Student: The target is a phage tail terminator protein from Microbacterium: MNDDQLTDRLCELLGLVPTFVWETDPDAVIPPGSVEIFYGAIPPEADRAIGVRVYGISSDNENTVRGRRAQLRTRGRRGSKNDADQIASTARTFLTGIVRRNGISSITDPSFSLLGDDGNGRQERTDNFTVILDNLEAFS

The starting minibinder is: MSNLEKFIELLAKFFRAKSDEEKISYLQEIFNNFFINGRYKLSREELKKVREVIEEKKKKHPGDEYKQEGAKKMIKLIDRKLQ

Folding the sequences together gives this model.
Amino acid sequence: MNDDQLTDRLCELLGLVPTFVWETDPDAVIPPGSVEIFYGAIPPEADRAIGVRVYGISSDNENTVRGRRAQLRTRGRRGSKNDADQIASTARTFLTGIVRRNGISSITDPSFSLLGDDGNGRQERTDNFTVILDNLEAFS
Amino acid sequence: MSNLEKFIELLAKFFRAKSDEEKISYLQEIFNNFFINGRYKLSREELKKVREVIEEKKKKHPGDEYKQEGAKKMIKLIDRKLQ
Repeated sequence: MNDDQLTDRLCELLGLVPTFVWETDPDAVIPPGSVEIFYGAIPPEADRAIGVRVYGISSDNENTVRGRRAQLRTRGRRGSKNDADQIASTARTFLTGIVRRNGISSITDPSFSLLGDDGNGRQERTDNFTVILDNLEAFS
Repeated sequence: MSNLEKFIELLAKFFRAKSDEEKISYLQEIFNNFFINGRYKLSREELKKVREVIEEKKKKHPGDEYKQEGAKKMIKLIDRKLQ
């Protein structure tokens, strides 16, 4: 599984969360108040959002485990102190509990950084994960 | 217990759940077992039956956004399998 395929897969998984929306059709109507999922950067106009990036390779040659590093960048609604934290907590719980097979063995080792206000009253944070690929998928 | 009965039991737990943590947990179990991992396969007719049950339960919980959206996600996945 290539990094772009893994990023797409993570976006699709996040799109299964109630109130999260992974929509690739630019003409689709997004319900108000939804958390929008983006491949890569969050556009400036999106408030409640998660941007997904695969940004590194983590491997352990001695245990045949093939790891990748993934980051969720989360932005909360304007004027809320804790919306980004609540969105990120939901995303973390869902990802770390849902993945078992289908090219991904597990998602583990969550860590985060608080980025603060983006200058527009929207809090931002990053949450980073190790994604362990199935051995066959690791030889992409 | 049949795969259909397993799915319907998990649906009952999801729709009875009171906390978002419990709702997420039951929904995760449904997605893992019936859609993502394919552990429990359902026939085309069983998928149609589950779809009907989800629609009925969705109607009984009109004020619960999490149950509404969770039901929509499950229906979307079922419709992809029926395609």

Tutor: Every structure and every effect of a sequence change here is computed, not measured.

Student: What does F31L do? In the binder's second helix, Phe31 rests against the target's Leu16 and Phe94.

Tutor: It is predicted to be tolerated, without a gain, so the starting design stays. Leucine reaches the same residues, suggesting that an aromatic ring is dispensable here.

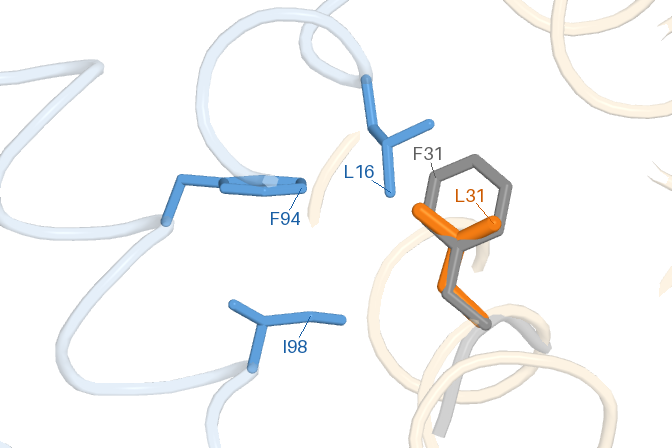
F31L beside the target's Leu16, Phe94 and Ile98, with the old side chain gray, the new one orange and target residues blue. Only one of the repeated predictions is pictured each time, with dashes for its possible hydrogen bonds; some don't hold up in repeat predictions, and the text doesn't count them.

Student: And I24L, L27Y and F35L together? In that helix, Ile24 touches the target's Phe94, Leu27 touches its Pro18, and Phe35 has no lasting contact.

Tutor: Predicted affinity is higher, making this the best design so far. Leu24 meets the target's Thr90 and Thr93, while Leu35 stays clear. Tyr27 lies against the target's Leu16, Pro18 and Phe94 and hydrogen-bonds to the Leu16 backbone. That bond may help, but no replacement can be credited separately.

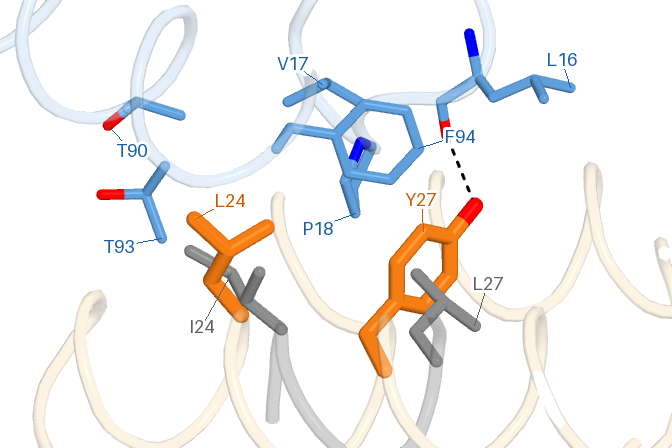
L27Y and I24L with the target's Leu16, Pro18, Thr90, Thr93 and Phe94.

Student: What about L24E, replacing the leucine against the target's Thr90 and Thr93?

Tutor: This mutant is predicted to bind far more weakly. Glutamate only grazes Thr90, and the binder's Gln28 loses the target's Gly97. A charge probably suits this patch poorly.

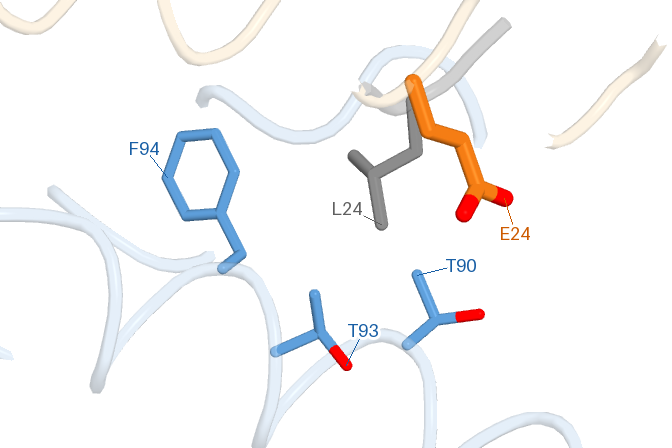
L24E near the target's Thr90, Thr93 and Phe94.

Student: And L24S, at the same spot beside those threonines?

Tutor: It is predicted to be very damaging. Serine makes no lasting contact, so being uncharged is apparently insufficient: the position seems to need nonpolar bulk.

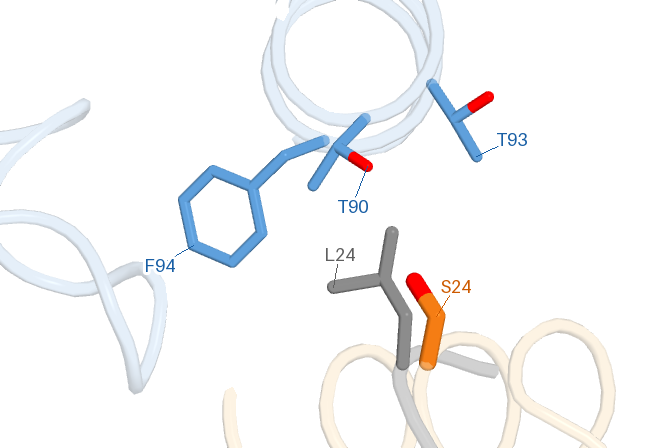
L24S near the target's Thr90, Thr93 and Phe94.

Student: What about K73S? Lys73, in the binder's fourth helix, hydrogen-bonds to the backbone of the target's Gly15, Val17, Pro18 and Phe20.

Tutor: It is predicted to impair binding severely, and the binder can no longer be placed reliably. Lysine's long chain presumably delivers its amino group to backbone carbonyls that serine cannot reach.

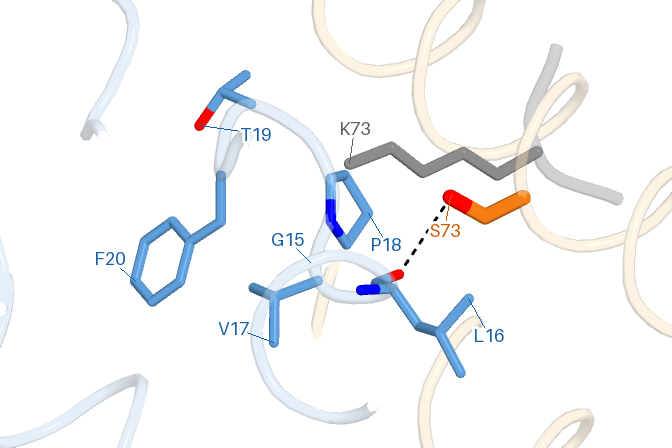
K73S with the target's Gly15 through Phe20.

Student: How about Q28K, Y66L and L77Y? Gln28 hydrogen-bonds to the target's backbone at Thr93 and Phe94, Tyr66 touches its Pro18 and Thr19, and Leu77 grazes its Leu16.

Tutor: Predicted affinity is much lower. Lys28 keeps the bond to Thr93 but loses that to Phe94, Leu66 holds only Pro18, and Tyr77 leans on Leu16. The binder's Asn32 also loses its bond to the target's Gly97. The blame cannot be divided among the replacements.

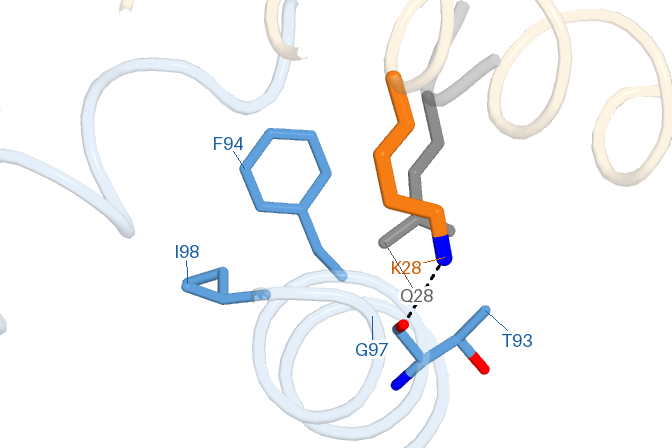
Q28K with the target's Thr93, Phe94, Gly97 and Ile98.

Student: And E69W? Glu69, in the binder's fourth helix, lies against the target's Pro18.

Tutor: The mutant is predicted to bind much more weakly, with no dependable arrangement of the complex. Tryptophan may be too bulky beside this target loop.

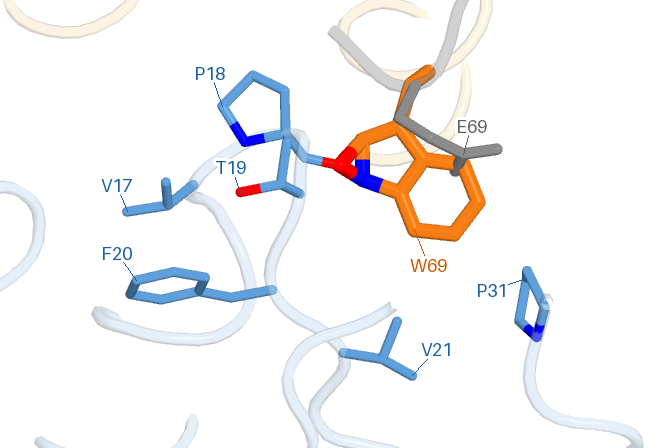
E69W with the target's Val17 through Val21 and Pro31.

Student: What of N32F, N37V and E69Y? Asn32 bonds to the target's Gly97 backbone, Asn37 in a binder loop brushes its Val99, and Glu69 touches its Pro18.

Tutor: Together they are predicted to be highly damaging, leaving the binder's position uncertain. Another large ring at 69 could cause crowding, but either of the other replacements might be responsible.

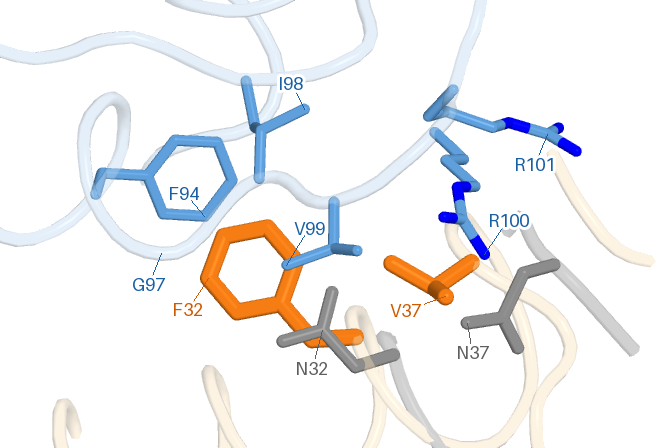
N32F and N37V with the target's Phe94 and Gly97 through Arg101.

Student: And L24P, where leucine meets the target's Thr90 and Thr93?

Tutor: Predicted affinity drops sharply, and no trustworthy binding geometry emerges. Proline lacks leucine's reach and may also distort the binder's helix.

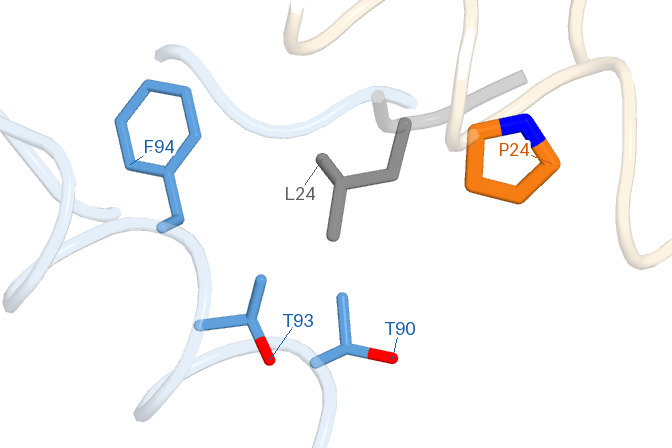
L24P near the target's Thr90, Thr93 and Phe94.

Student: What does N32A do? Asn32 has that hydrogen bond to the target's Gly97.

Tutor: It is predicted to improve binding and becomes the best design so far. Alanine only brushes the target's Gly97, Ile98 and Arg101, and the binder's Gln28 loses its backbone bonds too. The contacts don't explain the gain, though alanine may stabilize the helix.

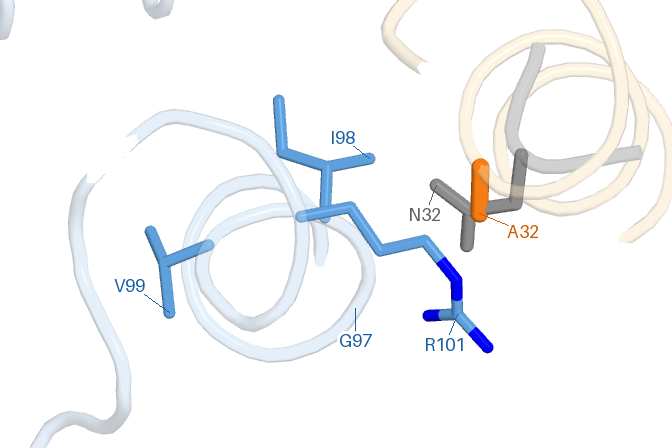
N32A with the target's Gly97, Ile98, Val99 and Arg101.

Student: And R39D? Arg39, in a binder loop, sits near the target's Arg101, which is also positive.

Tutor: Predicted affinity is essentially unchanged, so Arg39 stays. Aspartate forms a salt bridge with Arg101, but water may screen the pair enough that it adds little.

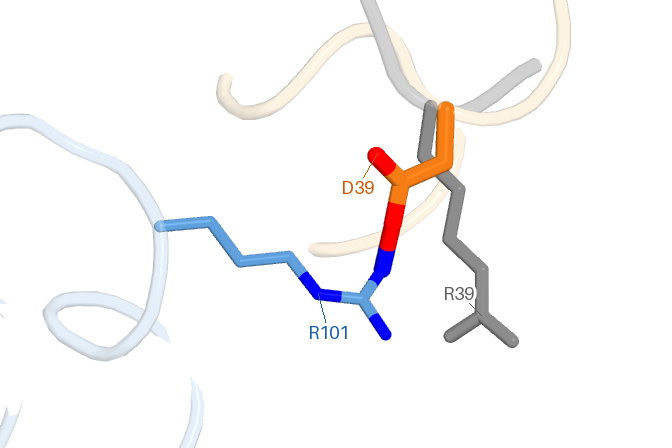
R39D beside the target's Arg101.

Student: How about L24K, R39E and K73I? Leu24 now touches the target's Thr90, Thr93 and Phe94, Arg39 neighbors its Arg101, and Lys73 bonds to its loop backbone.

Tutor: They are predicted to impair binding greatly, and the complex cannot be modelled with confidence. Positions 24 and 73 were each sensitive alone, so they are the likelier causes. Isoleucine's side chain cannot donate hydrogen bonds.

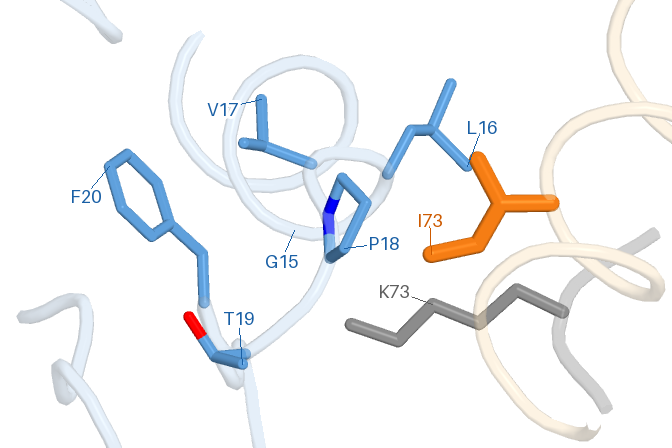
K73I with the target's Gly15 through Phe20.

Student: And Q28I? Gln28 now rests on the target's Phe94 and Gly97 without hydrogen bonds.

Tutor: This is predicted to be advantageous, giving a new best design so far. Isoleucine covers Thr93 as well, and the binder's Asn37 gains a bond to the target's Ile98 backbone. A nonpolar side chain probably fits this helical surface better than an amide without a partner.

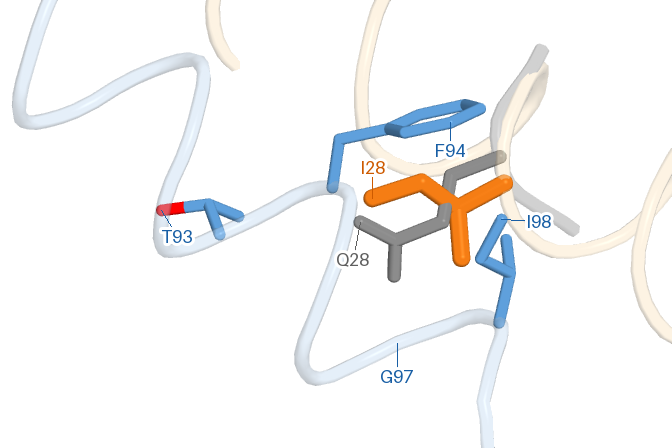
Q28I with the target's Thr93, Phe94, Gly97 and Ile98.

Student: What about Y66I? Tyr66, in the binder's fourth helix, touches the target's Pro18.

Tutor: It is predicted to be neutral and is not kept. Isoleucine still meets Pro18, so the ring seems optional, although the binder's Asn37 loses its new bond.

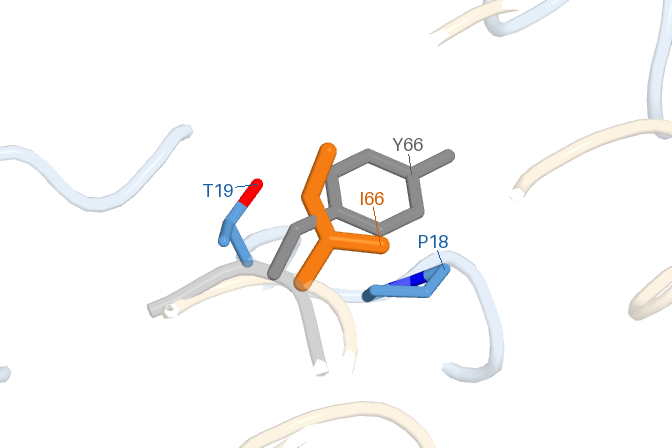
Y66I beside the target's Pro18 and Thr19.

Student: And I36L, Y66I and G70Y together? Ile36, in a binder loop, contacts the target's Leu16, while Tyr66 touches its Pro18 and Gly70 just skims that proline.

Tutor: This mutant is predicted to bind far more weakly. Leu36 only grazes the target's Leu16 and Asn102, Tyr70 presses on Pro18, and Ile66 slips off it. The binder's Lys73 loses its Pro18 bond. Since Y66I alone was tolerated, suspicion falls on the other replacements.

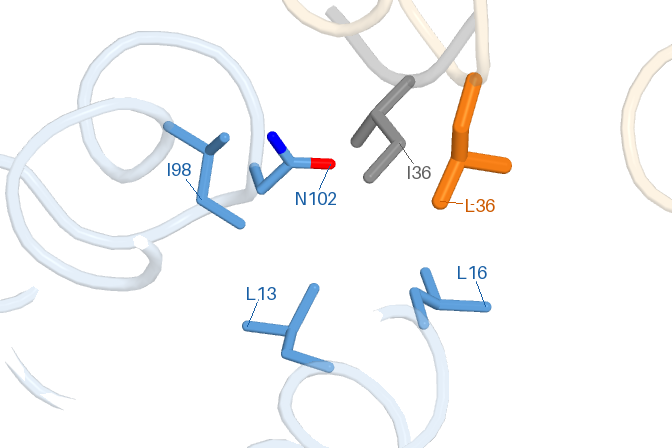
I36L with the target's Leu13, Leu16, Ile98 and Asn102.

Student: What does G70I do alone, at the glycine skimming the target's Pro18?

Tutor: It is predicted to be severely damaging. Isoleucine contacts Pro18, but the binder's Glu69 loses that proline, and its Ile36 and Asn37 lose the target's Leu16 and Ile98. Despite new contacts elsewhere, bulk at 70 probably pushes the partners out of alignment.

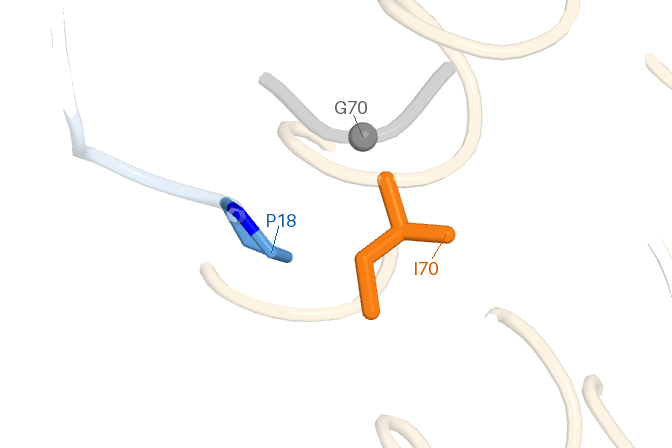
G70I beside the target's Pro18.

Student: And Y66F, changing the tyrosine against the target's Pro18?

Tutor: Predicted affinity stays about level, so Tyr66 remains. Phenylalanine keeps the contact, suggesting that the hydroxyl matters little, though the binder's Lys73 loses its Pro18 bond.

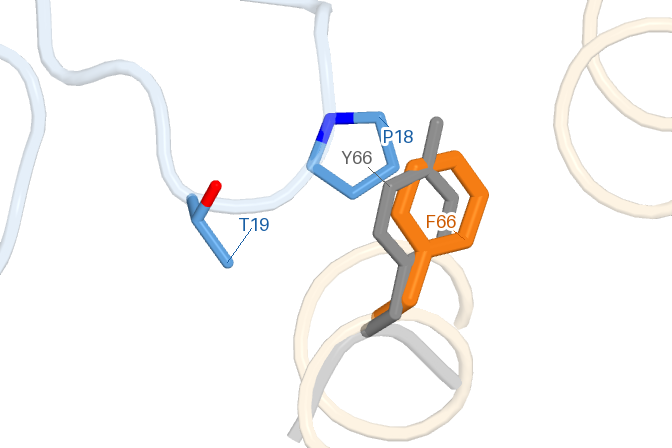
Y66F beside the target's Pro18 and Thr19.

Student: What about F31L in the best design so far, where Phe31 touches the target's Leu16?

Tutor: It is again predicted to be tolerated, and is not adopted. Leucine meets the target's Leu16 and Phe94, so either hydrophobic side chain seems adequate.

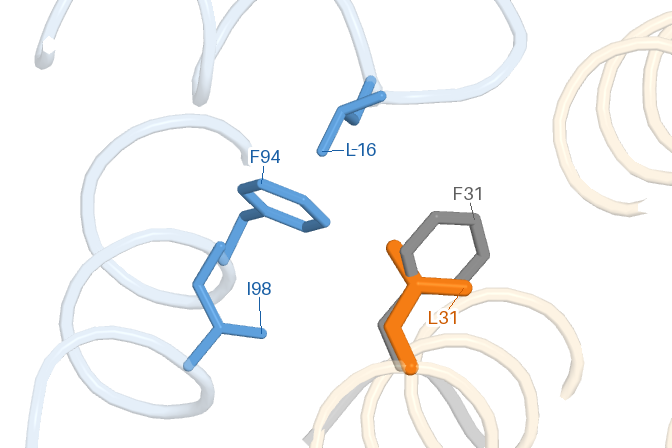
F31L with the target's Leu16, Phe94 and Ile98.

Student: Which design is best overall?

Tutor: The one carrying I24L, L27Y, Q28I, N32A and F35L. It has a confidently modelled interface and is predicted to bind much more tightly than the starting design: MSNLEKFIELLAKFFRAKSDEEKLSYYIEIFANFLINGRYKLSREELKKVREVIEEKKKKHPGDEYKQEGAKKMIKLIDRKLQ

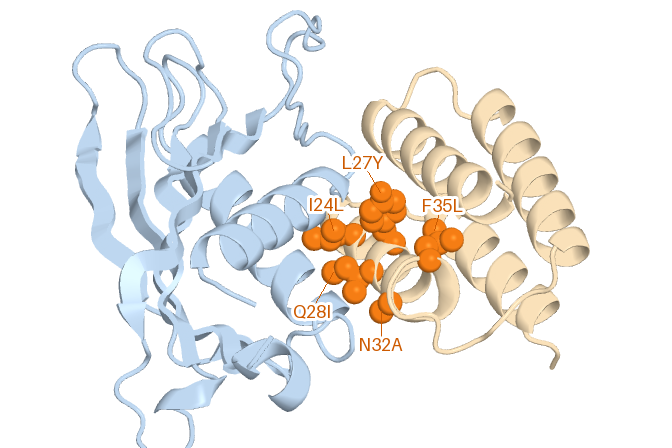
The final complex, with the target pale blue, the binder pale orange and side chains that differ from the start as orange spheres.

Student: What does this target want from a binder?

Tutor: The predictions favor nonpolar side chains against the target's helical patch of Thr90, Thr93, Phe94 and Gly97: leucine at binder position 24 and isoleucine at 28, with alanine nearby at 32. The target's Leu16 is covered by Ile36 and by phenylalanine or leucine at 31. Exposed target backbone from Gly15 to Phe20 suits hydrogen-bond donors, notably Lys73, and also Tyr27, although that was never tested alone.

Position 66 accepts tyrosine, phenylalanine or isoleucine against the target's Pro18, and a salt bridge from position 39 brings no predicted gain. The predictions argue against charged residues, serine or proline at 24, against losing Lys73, and against large rings at 69 or bulk in place of Gly70.